Biochemist: The target is a DUF1307 domain-containing protein from Erysipelotrichaceae: MKKKMVMFCMVLLLAACQGSAKDKNVSCEFDSGASGVTEKVDVTYDSDKKVKSLIVSQEAALADYLFEDYEVKELEQLYKDKYVNPNKKQEGLTFDISVDEKAKKLSVKVEVDTSKVSEADMTELGLNDFKKVDDLVKGLKANNYTCGKIK

The starting design, our first reference, is an 85-residue minibinder: MSEREQMREAARRLFALIDARDVSSEEAEELVERLEELAKEGPADNDDAREFLRKYKETDDDEAKRSYANLAFGLLGFQPFFLTQ

Folding the sequences together gives this model.
Amino acid sequence: MKKKMVMFCMVLLLAACQGSAKDKNVSCEFDSGASGVTEKVDVTYDSDKKVKSLIVSQEAALADYLFEDYEVKELEQLYKDKYVNPNKKQEGLTFDISVDEKAKKLSVKVEVDTSKVSEADMTELGLNDFKKVDDLVKGLKANNYTCGKIK
Amino acid sequence: MSEREQMREAARRLFALIDARDVSSEEAEELVERLEELAKEGPADNDDAREFLRKYKETDDDEAKRSYANLAFGLLGFQPFFLTQ
């Protein structure tokens, strides 16, 4: 009994450590220039090529005229109200939104924990094929992202 | 197709036109008007997105059109934009 429990616990600990130690990364980037949008998708995946997390970082160029009508904090708050709602359950999603008046850009970052996020929330964000790194990267490449190599 | 899916598809197509530097074409204008109409049926929190779509139509500055469209897309809840199909 005690010997089996110790063996079982050690196996569980090894599996958890190996999962973290074997994690790999690939990045995809989009930059057309003409759209005024750049985006980077940083993917963490395990040895079975299952996606564990995503960091999606987007920047959008803003015209100078915008700051004649809107303040930085006003624009940030419009986006925060849409994406960061303290009364809305958003498990596995962490948003960071900022407007930089000097750089003339809006930045939206979302961190995704795939062990917690719902498929419905990912569909709402427009990311349907996120579970396997090969499928995710193939879809991004089909949408003009340039991606690193999957090992 | 749901209204949400129709909005996403229209936004994706408009983004592709903007990326092709085709912001003032008949198709771009039709897509902006379609997005305004679809956003009208949502909750009142789409009012800011609709305001930016209106400003898109009112300006003759291509860089401003691009900025207004990108702001509208985000305020319609399409963040991160235009990920995989």
């Amino acid at each position: 009994m005690k010997k089996k429990m110790v063996m079982f616990c050690m196996v569980l600990l090894l599996a958890a450590c190996q999962g973290s130690a074997k994690d790999k990364n690939v990045s995809c980037e989009f930059d057309s220039g003409a759209s005024g949008v750049t985006e980077k998708v940083d993917v963490t995946y395990d040895s079975d090529k299952k996606v564990k997390s995503l960091i999606v970082s987007q920047e959008a160029a803003l015209a100078d005229y915008l700051f004649e009508d809107y303040e930085v904090k006003e624009l940030e708050q419009l986006y925060k109200d849409k994406y960061v709602n303290p009364n809305k359950k958003q498990e596995g999603l962490t948003f960071d939104i900022s407007v930089d008046e000097k750089a003339k850009k809006l930045s939206v970052k979302v961190e995704v924990d795939t062990s917690k996020v719902s498929e419905a929330d990912m569909t709402e964000l427009g990311l349907n094929d996120f579970k396997k790194v090969d499928d995710l990267v193939k879809g991004l490449k089909a949408n003009n992202y340039t991606c690193g190599k999957i090992k | 197709m749901s209204e949400r899916e129709q909005m996403r598809e229209a936004a994706r197509r408009l983004f592709a036109l903007i990326d092709a530097r085709d912001v003032s074409s008949e198709e771009a204008e039709e897509l902006v008007e379609r997005l305004e109409e679809l956003a009208k049926e949502g909750p009142a929190d789409n009012d800011d997105a609709r305001e930016f779509l209106r400003k898109y139509k009112e300006t003759d500055d291509d860089e401003a059109k691009r900025s207004y469209a990108n702001l509208a897309f985000g305020l319609l809840g399409f963040q991160p934009f235009f990920l995989t199909q």

Where do they meet?

Structural biologist: The binder's fourth helix lies against target L62, L66, L78 and Y79. Helix 1 meets the target's S32–S35 loop, helix 3 reaches target Y70 and K82, and the binder's tail runs toward target L127 and Y145. All structures and binding effects here are computed predictions, not measurements.

Biochemist: Is binding better after L76K, or not?

Structural biologist: No, it's predicted to be far worse. Binder L76, in helix 4, only grazes target K82, yet lysine leaves no reliable pose. That slight contact doesn't explain the loss.

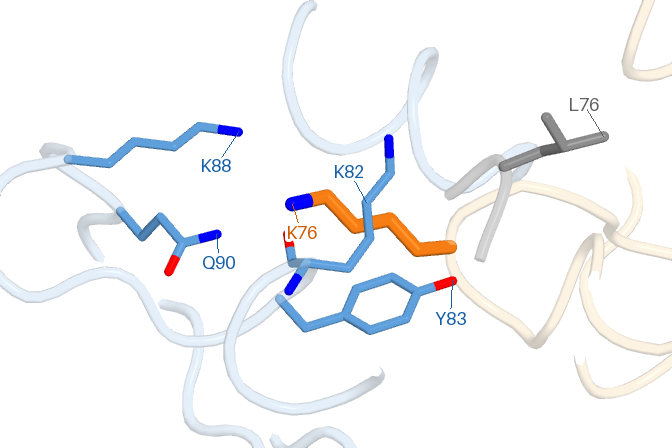
L76K near target K82 and Y83, with the old side chain gray, the new one orange and target residues blue. Throughout, dashed lines are the polar contacts of just the one model drawn; only those that persist from model to model count as bonds in the text.

Biochemist: Your verdict on R8E, D19S and E63Y together: help, hindrance or neither?

Structural biologist: A large predicted hindrance. In the reference, helix 1's R8 hydrogen-bonds to the target's E124 backbone and D19 to target S32, while helix 4's E63 brushes target A63. The variant has no dependable placement, and no single change can be blamed.

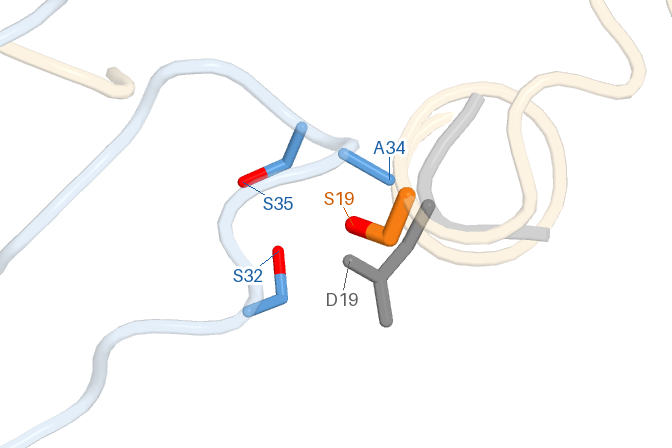
D19S beside target S32, A34 and S35.

Biochemist: Rank T84S against the reference: which binds more strongly?

Structural biologist: Neither; they're predicted to be about equivalent. Either tail residue only skims the target around N143, so threonine's methyl group probably contributes little in this pose. We keep T84.

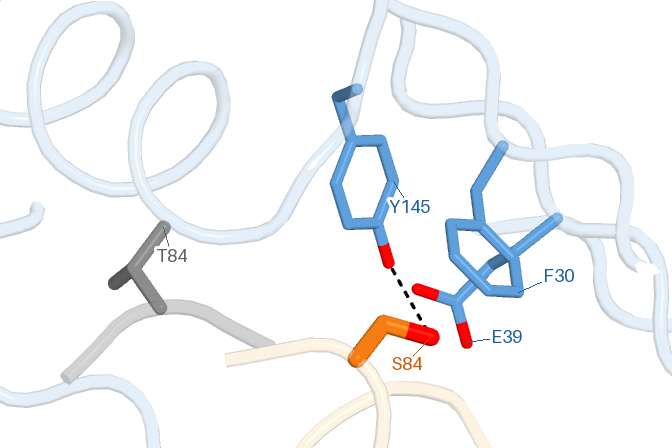
T84S with target F30, E39 and Y145.

Biochemist: How does binding shift, if at all, with L76Q?

Structural biologist: Sharply downward in the prediction, with no convincing pose. Neutral glutamine fares like lysine, so repulsion from target K82 can't explain both. Leucine may instead support the binder's own hydrophobic packing.

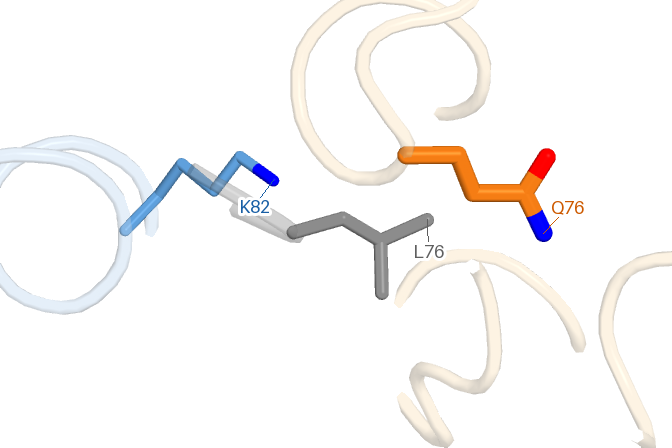
L76Q beside target K82.

Biochemist: Is binding better after L75F?

Structural biologist: No, the prediction is much worse. L75, in helix 4, rests against target L78 and Y79, and its backbone hydrogen-bonds to target K82. Phenylalanine yields no settled complex, suggesting that its rigid ring doesn't fit there.

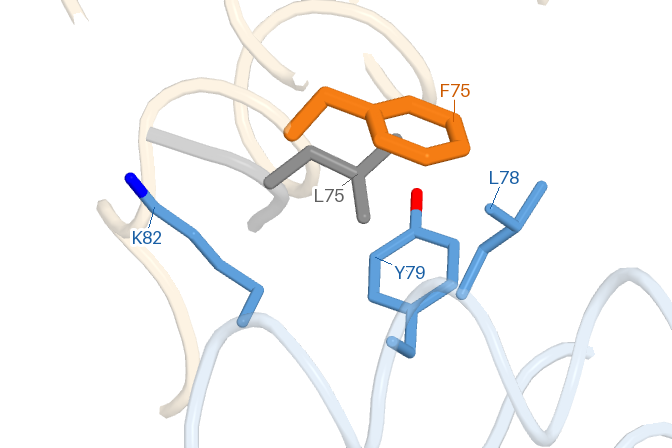
L75F with target L78, Y79 and K82.

Biochemist: Do S67W, N70K and L75F together help, hinder or neither?

Structural biologist: They hinder predicted binding severely. On helix 4, S67 sits against target L62 and A63, and N70 hydrogen-bonds to the target's S35 backbone. The bulkier variant can't be placed reliably. L75F is damaging alone, so we learn little about the other changes.

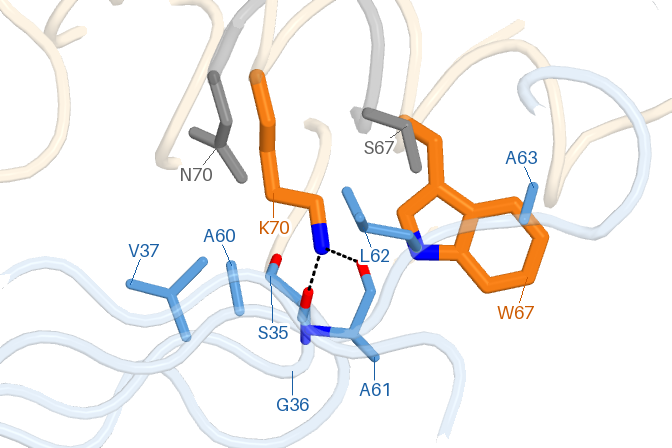
S67W and N70K among target S35, V37, L62 and A63.

Biochemist: Which binds more strongly, the reference or a variant with D19N, F81I and F82H?

Structural biologist: The variant is predicted stronger and becomes the reference. N19 keeps the hydrogen bond to target S32 and adds one to the S35 backbone. In the tail, both phenylalanines hardly engage the target, whereas I81 packs against its G126, N143 and Y145, and H82 hydrogen-bonds to its E124 and G126 backbone. Binder R4 and R8 lose their links to target E124. A better-seated tail may outweigh that, though the changes aren't separated.

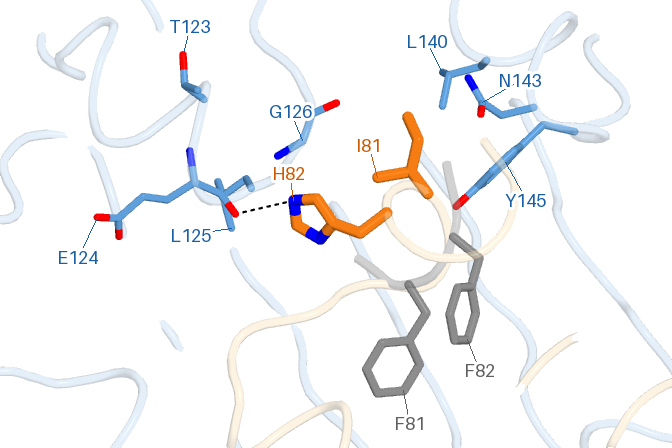
F81I and F82H with target E124, G126, N143 and Y145.

Biochemist: Which way does binding move, if at all, with Q79S?

Structural biologist: Upward, by prediction, so this is the new reference. The tail's Q79 hydrogen-bonds to target Q58 and Y83, while serine makes only glancing contact. Elsewhere, binder D45 gains a salt bridge to target K82, T59 a hydrogen bond to target Y65, and P80 packing against target Y145. A smaller residue may let its surroundings settle better.

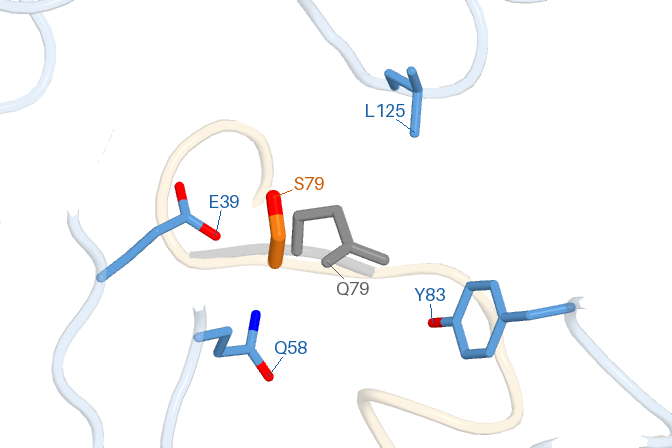
Q79S with target E39, Q58, Y83 and L125.

Biochemist: Is binding better after L71I, L76E and H82L, or not?

Structural biologist: No, it's computed to be far worse. In helix 4, I71 retains target L66 but loses leucine's packing against L62 and Y79, and E76 has no stable partner. L82 can't reproduce histidine's hydrogen bond to target E124. Any of these could contribute.

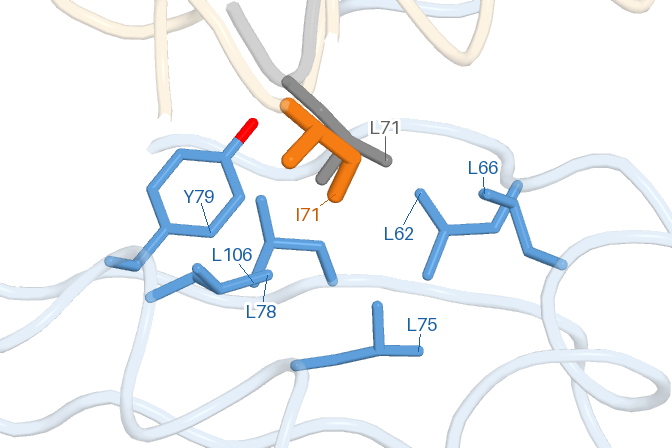
L71I among target L62, L66 and Y79.

Biochemist: Is N70I a help, a hindrance or neither?

Structural biologist: Neither, really, in the prediction. Isoleucine gives up the hydrogen bond to the target's S35 backbone but still touches V37, while binder R66 switches from the target's A34 backbone to those of S35 and A61. The trades may cancel, and the reference stays.

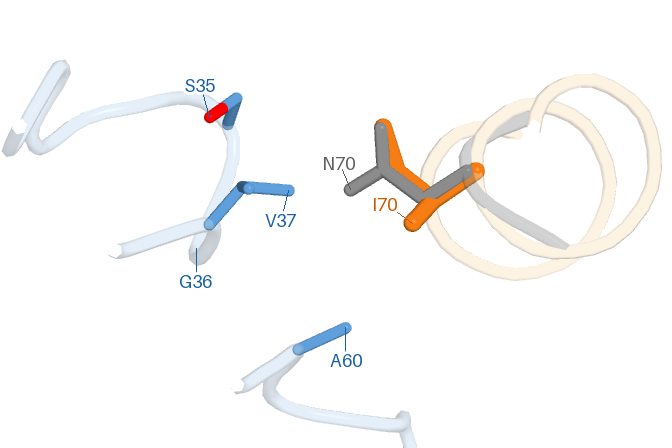
N70I with target S35, G36, V37 and A60.

Biochemist: How does the combination of N19D, I81F and Q85N rank against the reference?

Structural biologist: The reference is predicted to bind more strongly. D19 still hydrogen-bonds to target S32, F81 keeps isoleucine's partners, and the binder's terminal residue stays peripheral. Binder P80 loses target Y145, but the contacts don't clearly explain the decline.

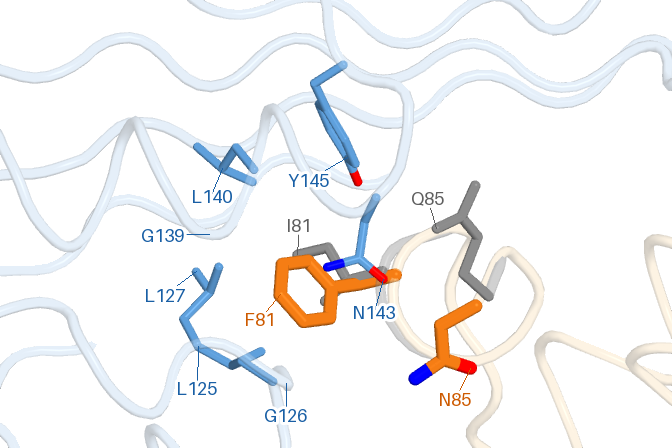
I81F and Q85N with target L127, L140, N143 and Y145.

Biochemist: Does binding shift with I18A, L75A and S79T?

Structural biologist: Predicted binding drops steeply, and no trustworthy pose emerges. Helix 1's I18 normally leans on target S35, and L75 on target L78 and Y79, whereas S79 scarcely makes contact. The alanines plausibly remove useful packing, though threonine may contribute too.

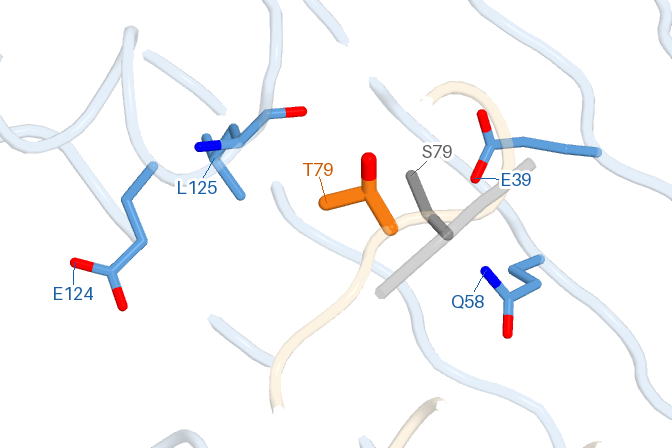
S79T near target E39, Q58 and L125.

Biochemist: Is binding better with D45N, P80F and I81F?

Structural biologist: No, it's expected to be much worse. Helix 3's N45 touches target K82 without the salt bridge. Replacing P80 trades target F30, E39 and Y145 for Q58 and A60, while F81 keeps isoleucine's contacts. Proline's constrained backbone may shape the tail, but that change isn't isolated.

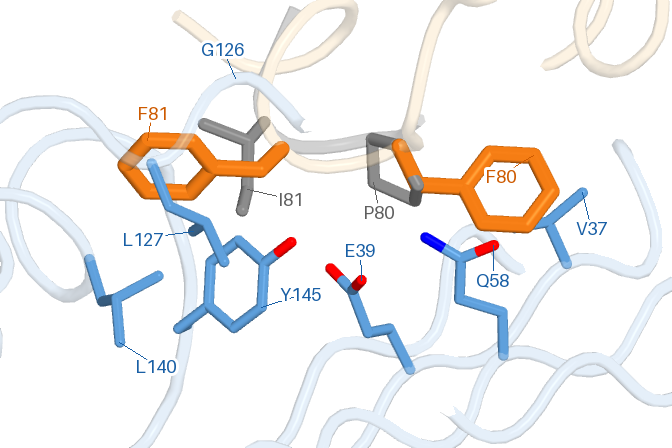
P80F and I81F with target V37, Q58, L127 and Y145.

Biochemist: What's your verdict on N19D, H82F and T84K?

Structural biologist: A major hindrance, as modelled. In the current reference, T84 packs against target F30 and hydrogen-bonds to N143; lysine keeps only F30. F82 loses the hydrogen bond to target E124, and D19 the one to target S32. Together, those polar losses probably matter.

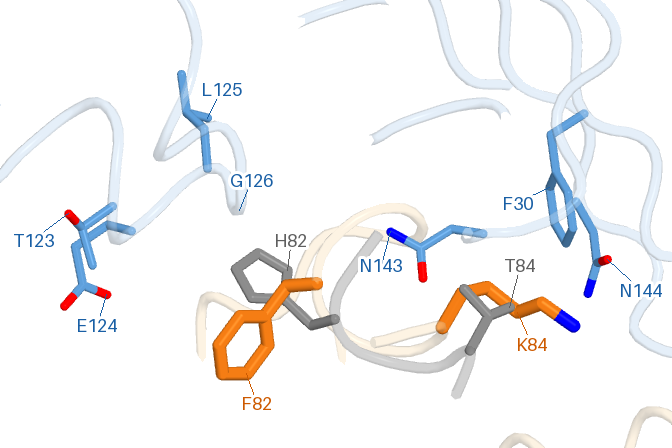
H82F and T84K with target F30, E124, G126 and N143.

Biochemist: Rank a variant with N19D, R66V and T84K against the reference.

Structural biologist: The reference is predicted far stronger. D19 keeps target S32 this time, but valine in helix 4 loses R66's hydrogen bond to the target's A34 backbone, and K84 again loses target N143. That casts suspicion on T84K, although both variants carrying it also have N19D.

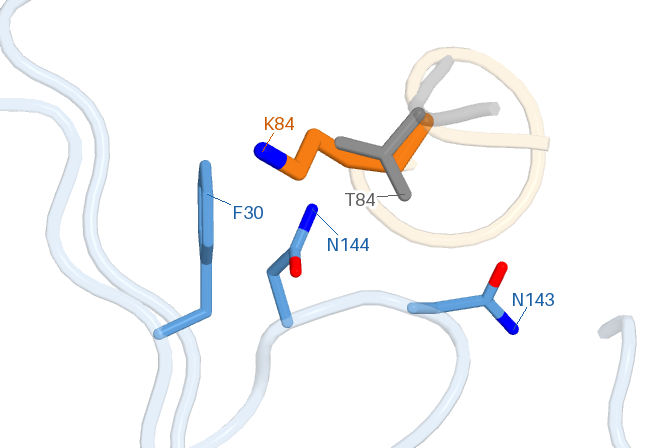
T84K beside target F30, N143 and N144.

Biochemist: How does binding shift, if at all, with E51N, F52M and I81K?

Structural biologist: It doesn't shift appreciably in the prediction, so the reference stands. In helix 3, N51 loses a faint contact with target Y70, and M52 keeps Y70 but loses target L78. K81 preserves isoleucine's packing, presumably through its long carbon chain, and adds a salt bridge to target E39 and a hydrogen bond to the L125 backbone. Gains there may offset losses in the helix.

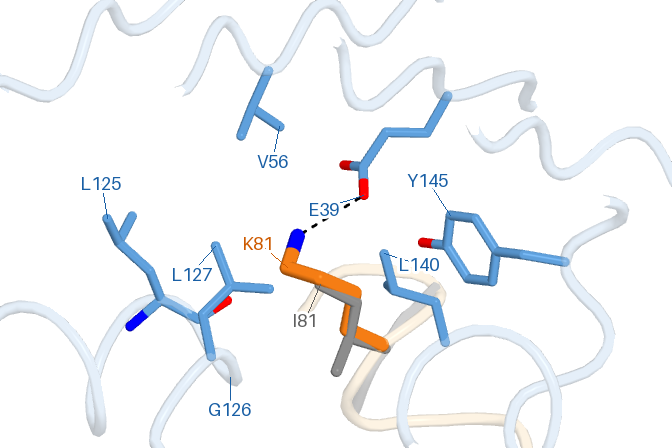
I81K with target E39, L125, L127 and Y145.

Biochemist: Is binding better after D45N, A64L and N70I, or not?

Structural biologist: Better, yes, by prediction, and this becomes the reference. In helix 4, A64 touches only target Y65, while leucine also reaches target A63 and L66. N45 gives up the salt bridge to target K82, and I70 keeps target V37 without the S35 hydrogen bond. Since N70I alone is about neutral, leucine's extra hydrophobic coverage is a plausible but unproven cause.

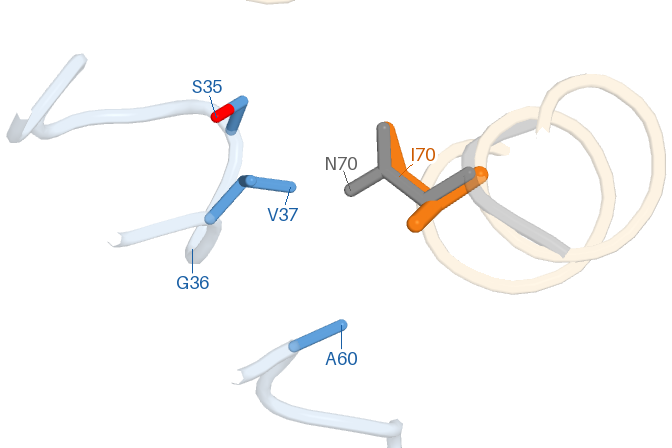
N70I near target S35, V37 and A60.

Biochemist: Are L64F, I70V and G77Y a help, a hindrance or neither?

Structural biologist: A large predicted hindrance, with no credible pose, so the reference stays. The changes alter L64's fit around target Y65, shorten the side chain facing target V37, and put a ring on a loop glycine that skims target K82, Y83 and E124. Crowding or a disturbed turn could be responsible.

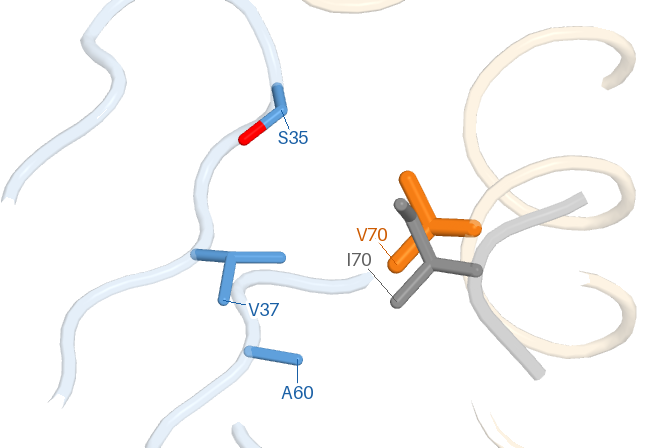
I70V with target S35, V37 and A60.

Biochemist: Which design comes out best overall?

Structural biologist: The one carrying D19N, D45N, A64L, N70I, Q79S, F81I and F82H, which has a confidently modelled interface and is predicted to bind far better than the start: MSEREQMREAARRLFALINARDVSSEEAEELVERLEELAKEGPANNDDAREFLRKYKETDDDELKRSYAILAFGLLGFSPIHLTQ

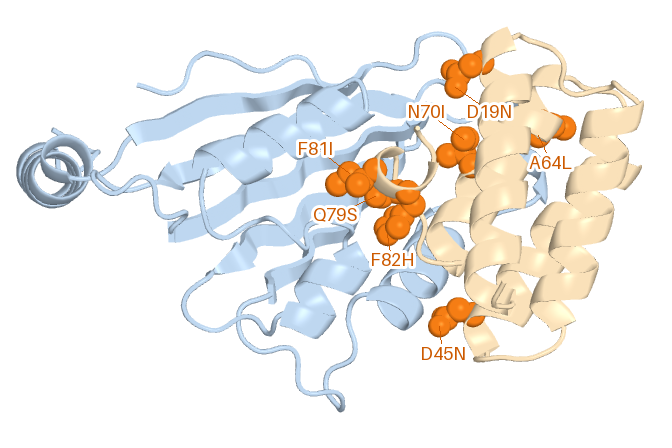
The final complex, with the target pale blue, the binder pale orange and side chains that differ from the start as orange spheres.

Biochemist: So what does this target want from a binder?

Structural biologist: The predictions favor a closely fitted aliphatic face on helix 4: leucines at 64, 71 and 75 covering target L62, Y65, L66, L78 and Y79. Binder position 70 accepts asparagine or isoleucine against target V37. On the flanks, binder F15 meets target F30 and binder F52 meets target Y70.

Against the target's loops, they favor hydrogen-bonding side chains: binder N19 for target S32, R66 for the target backbone at S35 and A61, H82 for that at E124, and T84 for target N143. Those preferences come from combined changes, so each is tentative. The tail does best with a small serine at 79, and appears suited by proline at 80 and a side chain at 81 that packs against target L127, L140 and Y145.

They argue against phenylalanine at binder 75 and polar replacements for L76, even though that leucine hardly meets the target. Less certainly, they discourage stripping the tail's hydrogen bonds or putting bulky rings in place of binder G77 and P80.